# A nanobody against ribosomal protein bL9

The starting design was a nanobody modelled against one helix, and the strand beside it, of large ribosomal subunit protein bL9 from Spirochaetota.

Target: MKVILNEDVKYLGEEGDIKNVAKGYARNYLFPRNLAVPCNEFTLAHFESRKEEIEAKKAAKRQDAAGLKEKLEALSIKILMPAGPNGKLYGAVTTQTLFDELQKLNFDIERKRIEILGQTVKSTGVHKAIVKLYENTSAEISFTVEAQIAEEKPVKASEKKGRRPRRDEEASDEQILAEENSVTEEAVSEEIQNSESEN

Starting nanobody: QVQLQESGGGLVQAGGSLRLSCAASGTSRSIIIMGWYRQAPGKEREFVATILNRRSRSYADSVKGRFTISRDNAKNTVYLQMNSLKPEDTAVYYCAVDAYDEDGGAYWGQGTQVTVSS

Backbone model:
Amino acid sequence: MKVILNEDVKYLGEEGDIKNVAKGYARNYLFPRNLAVPCNEFTLAHFESRKEEIEAKKAAKRQDAAGLKEKLEALSIKILMPAGPNGKLYGAVTTQTLFDELQKLNFDIERKRIEILGQTVKSTGVHKAIVKLYENTSAEISFTVEAQIAEEKPVKASEKKGRRPRRDEEASDEQILAEENSVTEEAVSEEIQNSESEN
Amino acid sequence: QVQLQESGGGLVQAGGSLRLSCAASGTSRSIIIMGWYRQAPGKEREFVATILNRRSRSYADSVKGRFTISRDNAKNTVYLQMNSLKPEDTAVYYCAVDAYDEDGGAYWGQGTQVTVSS
Repeated sequence: MKVILNEDVKYLGEEGDIKNVAKGYARNYLFPRNLAVPCNEFTLAHFESRKEEIEAKKAAKRQDAAGLKEKLEALSIKILMPAGPNGKLYGAVTTQTLFDELQKLNFDIERKRIEILGQTVKSTGVHKAIVKLYENTSAEISFTVEAQIAEEKPVKASEKKGRRPRRDEEASDEQILAEENSVTEEAVSEEIQNSESEN
Repeated sequence: QVQLQESGGGLVQAGGSLRLSCAASGTSRSIIIMGWYRQAPGKEREFVATILNRRSRSYADSVKGRFTISRDNAKNTVYLQMNSLKPEDTAVYYCAVDAYDEDGGAYWGQGTQVTVSS
């Protein structure tokens, strides 16, 4: 069925967009939460009369993304990773690694928006990642991976049980899901408050 | 079958105020959108205002700042507060609702006359 989005809906679209969705998704999720309305003559007229307001909100998002792109592209991120004598990393630099570094720098960017160029970063040197921003805007981040060699204590480490590479992957997946839910709820609250103010 | 009961029309002098009401009954479904349209003699019916929920409102340019739409969801009732009325506001005012049922149609009231004298 056709619906008009009443606010930004994660993975679906933005306020004012017309989308075809499954009837069950509309009835059981979108309508009860006031995230969308049926597309008809009345709802079309309602959103058409708000067209300038909606376009102004989108223009503000583009400007914010352009500013954020400039800030991100100005970064020089250095990552210290444990490595062997030949400079080969014991682990890999992942999107979680970059997410953590960006949070330390006070950038609130979802991990899923971060993409490391190439496959897996297992070596030192300069590498690049893409951060997906609003619409077609993206920022290219350069980061330098430097070796942290711990040759002085490898013998003591040999008696420790195991490395834990599997644990890091599982924890990351759970954290991602929780973050997506929180972001969705914040967006709903802000849109409702702004609409009330304009009246 | 949705039924609409309009009230609040009448004769008023320019600069005066009126409050229109429209109560919707005959449905157990949530009313999605409620609104007001008007038709002056010899003209086509034109949009005046709509309300999607208590916070999402839309107005025609000719009435912005003078008219206020509101709704009471518990009573399925929409209101139009009309202030600073002008002779150009003279028209039959129609309540319209969309209950989103299997017929998918809009429901229209019978109209209430608003006359603004000079």

Numbering runs sequentially along each chain. All structures and outcomes here are computed predictions, not experimental results.

The binder's I33, Y37, A96, D98, A106 and W108 surrounded the target's F42, and D98 also hydrogen-bonded to target N40. In CDR2, T50 and S56 hydrogen-bonded to the target's H46, while L52 lay against its V37, H46 and F47. Binder I32 covered target V37 and P38, and Y100 reached target F31.

Each design added mutations to the template, meaning the best design so far.

## CDR1 and the target helix

With I33L+T50L+D98R, predicted recognition of the target was far poorer than in the starting design. No reliable pose emerged, so the cause is uncertain. Leucine lacks the hydroxyl that binder T50 offered target H46, and arginine puts a long, positive side chain beside target F42.

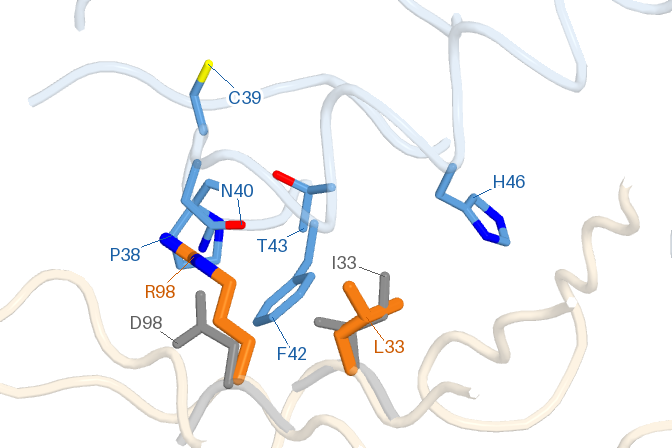
D98R and I33L near target N40, F42, T43 and H46, with the variant laid onto the earlier pose (old side chains gray, new orange, target blue). These views use one predicted model apiece and draw its polar contacts as dashes; the text counts only contacts that most of the models share.

I33F+Y59H brought essentially no change in predicted affinity. Isoleucine 33 had touched the target's F42, T43 and H46, whereas phenylalanine kept only F42. A new hydrogen bond from binder S56 to target N6 may have compensated. Position 59 made no lasting contact either way.

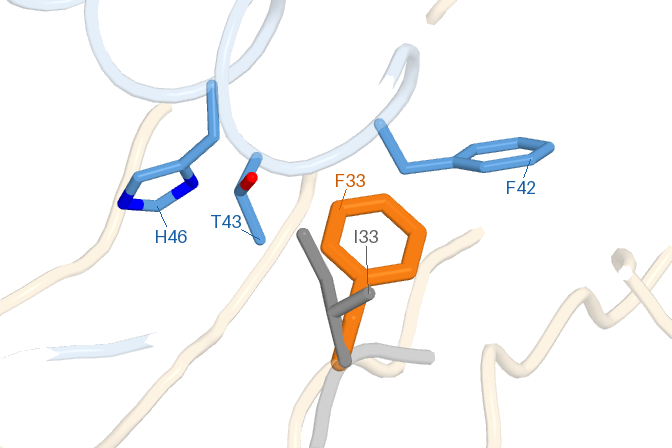
I33F beside target F42, T43 and H46.

The I32L+T50Q+R55W variant was predicted to bind less tightly than the template. It had no dependable pose to interpret, though it shared the loss of binder T50 with the first design.

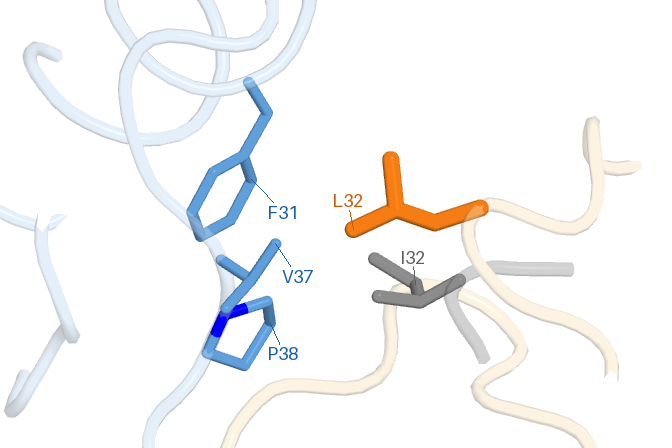
I32L beside target F31, V37 and P38.

Checked in silico, I33M+S58G+E102D looked like an upgrade and became the template. Methionine kept isoleucine's contacts with target F42, T43 and H46, and its flexible chain may fit them more easily. G58 gave up serine's hydrogen bond to target S49, while D102 began to graze the positively charged target R27. No single mutation can take the credit.

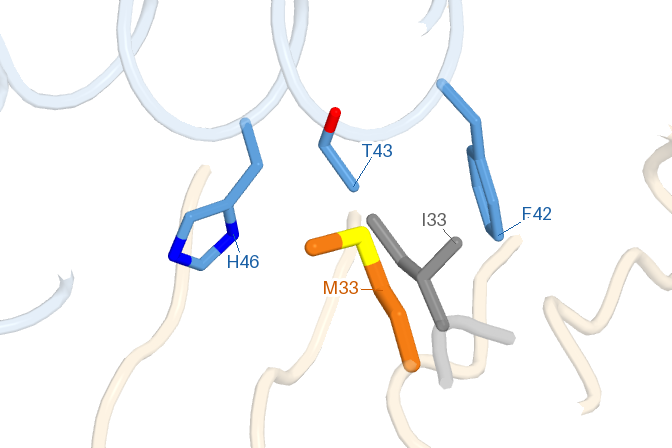
I33M against target F42, T43 and H46.

## The CDR2 loop

Once L52G+R57P was made, the binder was expected to grip more loosely than the template. Leucine had covered target V37, H46 and F47, but glycine only brushed H46. The pose moved, and binder S56 lost its hydrogen bonds to target H46 and R50. Either the missing side chain or proline's rigid backbone could be responsible.

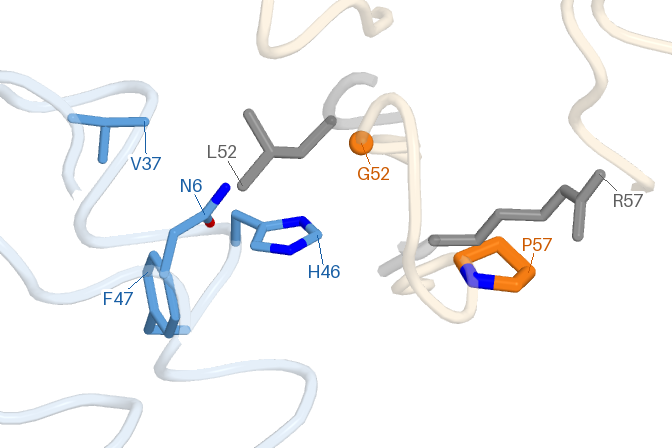
L52G and R57P with target N6, V37, H46 and F47.

With N53Y+R54G+D98A, predicted recognition matched the template's. Unlike the asparagine, Y53 settled against target N6, N34 and V37, and it hydrogen-bonded to the backbone of target A36. A98 stayed on target F42 but lost the bond to N40, and binder L52 left target V37. Gains and losses may have cancelled.

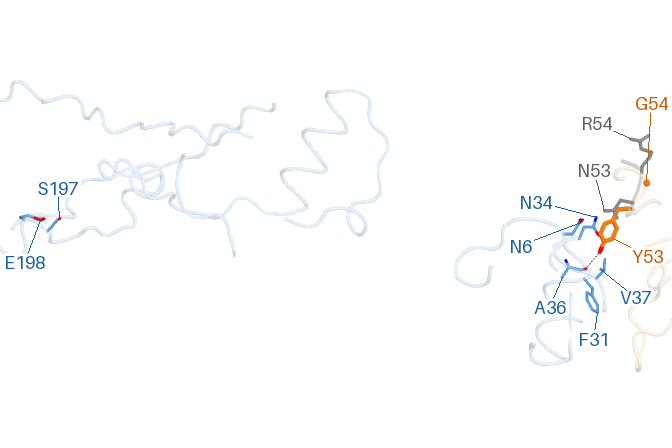
N53Y and R54G near target N6, N34, A36 and V37.

R54K+R57S+D102N left computed affinity about where it was. Binder position 54 stayed clear of the target, 57 still only skimmed target H46 and R50, and N102 dropped a faint contact with target R27. These peripheral side chains apparently contributed little.

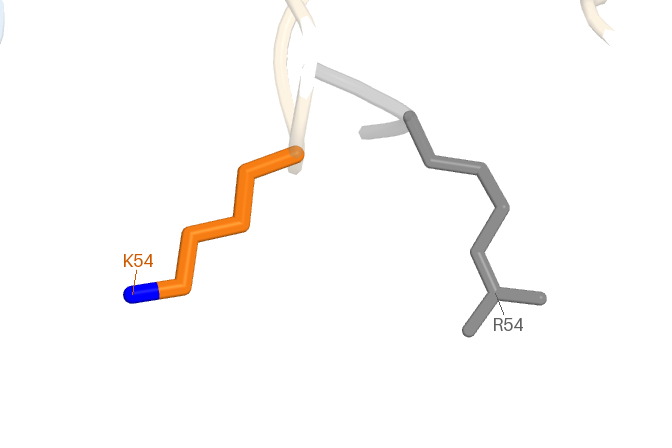
R54K, with the old binder laid onto the new pose and no target residue close enough to draw.

The I32T+L52R variant was predicted to bind more weakly than the template. Threonine lost isoleucine's packing on target V37 and P38, and arginine left target V37, H46 and F47 to hydrogen-bond with N6. The pose shifted, plausibly because two polar side chains had replaced the cover over a hydrophobic patch.

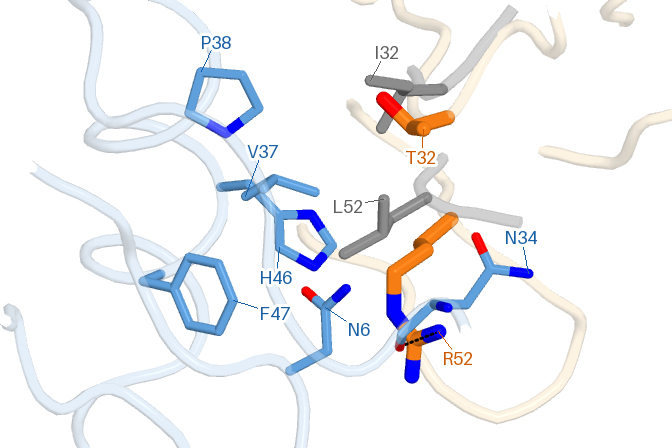
L52R and I32T with target N6, V37, P38, H46 and F47.

In silico, L52F+R54L+Y100A looked like a wash. F52 left target H46 and F47 but kept V37 and added N6 and N34, so a large hydrophobic residue seemed acceptable here. A100 still touched target F31, suggesting the tyrosine ring was dispensable.

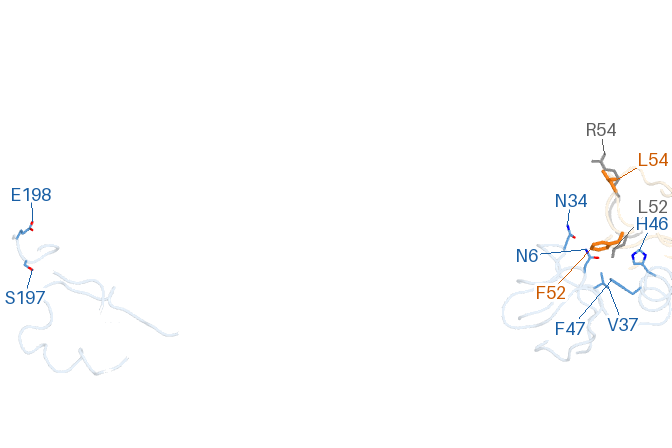
L52F and R54L near target N6, N34, V37, H46 and F47.

## CDR3 and its neighbours

I32L+D98A gave a tighter predicted grip and became the template. L32 traded target V37 for F31 while holding P38. A98 stayed against target F42, and the backbone of binder G104 took over the hydrogen bond to target N40. Alanine may spare the cost of burying a charge beside an aromatic ring. Both mutations had appeared in designs that gained nothing, so their context evidently mattered.

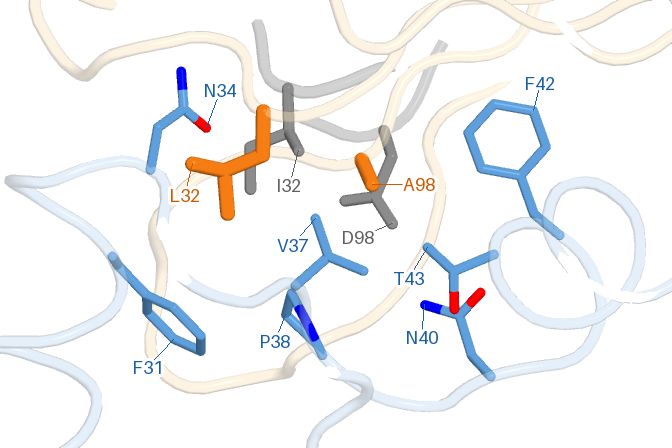
I32L and D98A with target F31, V37, P38, N40 and F42.

With T50L+A98M, predicted recognition fell far below the template's. L50 lost threonine's hydrogen bond to target H46 and its contact with F42, while M98 extended past target F42 to T43. The pose moved, and a salt bridge from binder D102 to target R27 disappeared. Two larger side chains may have crowded the centre of the interface.

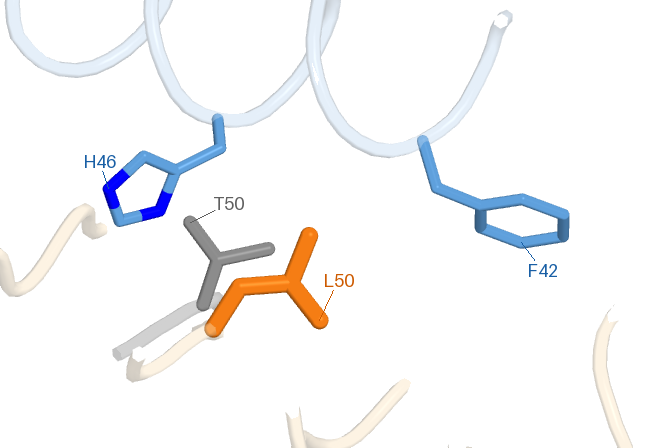
T50L beside target F42 and H46.

A99L+Y100D brought a gain in predicted affinity and was carried forward. Like the alanine before it, L99 hardly reached target P38. D100 kept target F31 but let go of P32, and binder D102 gained contact with target K23. Extra negative charge may suit the target's K23 and R27, though the contacts alone don't explain the gain.

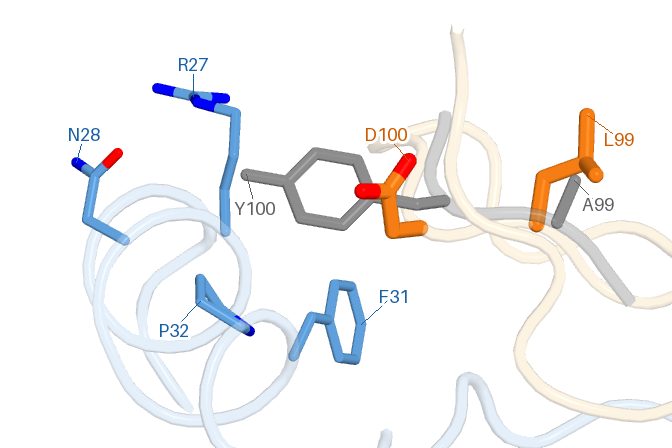
Y100D and A99L near target R27, N28, F31 and P32.

## Around the target's H46

The R54G+S56V variant was predicted to bind about as tightly as the template. Valine replaced serine's hydrogen bonds to target H46 and R50 with packing on the same residues, apparently an even trade. Position 54 again stayed away from the target.

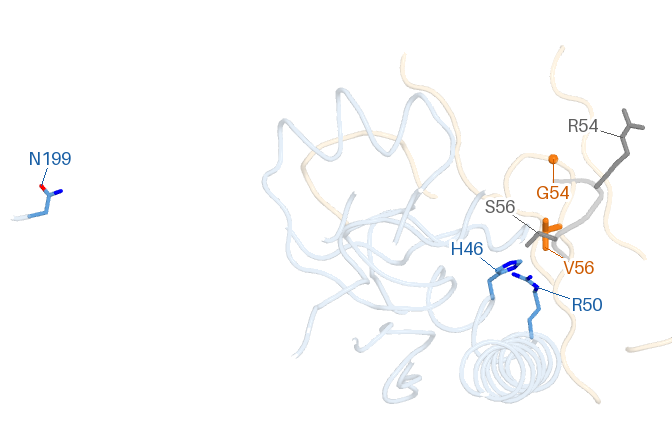
S56V and R54G with target H46 and R50.

Checked in silico, S56V+R57T also looked level with the template. V56 made the same exchange, and T57 grazed target H46 and R50 as arginine had. This supports the idea that binder position 56 need not be polar.

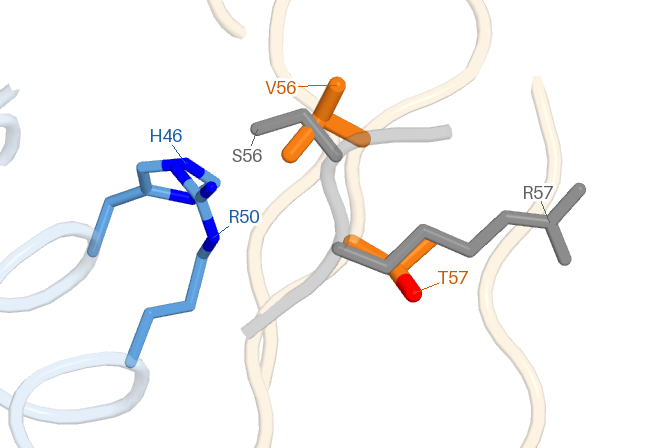
S56V and R57T beside target H46 and R50.

Once M33F+T50V+L99V was made, the expected grip was far looser. F33 kept methionine's target partners, and V99 remained marginal. V50, nearly threonine's shape, still touched target F42 and H46 but could not hydrogen-bond, and binder S56 lost its bond to H46 too. That points to the missing hydroxyl, although the bulkier F33 may share the blame.

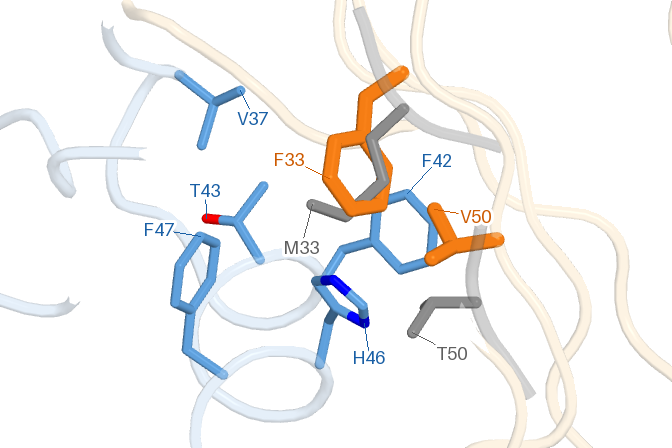
M33F and T50V with target V37, F42, T43 and H46.

With L52H+A98W, predicted recognition was far poorer than in the template. Leucine had by now been resting on target N6, and alanine on target F42, but the variant gave no trustworthy pose. Tryptophan may be too large for position 98, consistent with the arginine and methionine designs, though histidine's part is unknown.

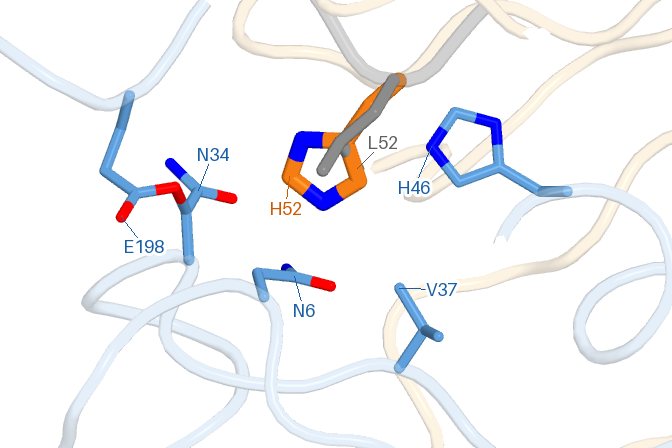
L52H near target N6, N34, V37 and H46, with the variant laid onto the earlier pose.

## What the target wants

The best design overall carried I32L+I33M+S58G+D98A+A99L+Y100D+E102D. It was predicted to bind far better than the starting nanobody, with moderate confidence in the modelled interface.

Final nanobody: QVQLQESGGGLVQAGGSLRLSCAASGTSRSILMMGWYRQAPGKEREFVATILNRRSRGYADSVKGRFTISRDNAKNTVYLQMNSLKPEDTAVYYCAVALDDDDGGAYWGQGTQVTVSS

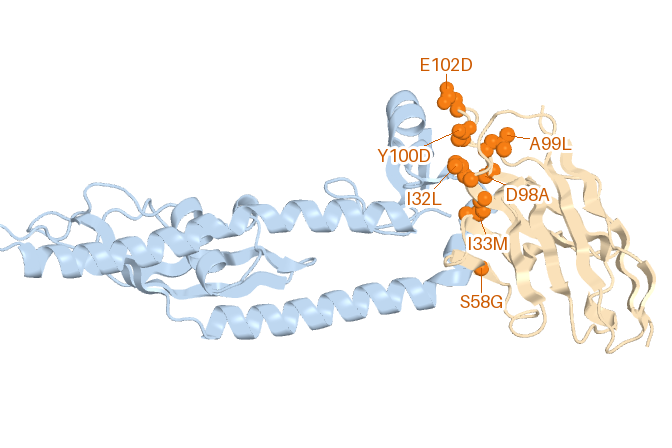
The final complex, with the target pale blue, the binder pale orange and side chains that differ from the start as orange spheres.

The predictions favor a close, mostly nonpolar fit around the target's F42, supplied by binder M33, Y37, A96, A98 and A106. Position 98 did best small, as every design with arginine, methionine or tryptophan there fared far worse. At target H46 they favor binder T50, which both packs and hydrogen-bonds. Every design that replaced it lost ground, though always alongside other mutations.

They also favor hydrophobic side chains at binder positions 32 and 52, near target V37, and an acidic CDR3, with D100 and D102, toward target K23 and R27. Position 54 tolerated varied residues, and 56 accepted serine or valine. The changes to avoid are bulk at 98, loss of the threonine at 50, and glycine or polar residues at 52.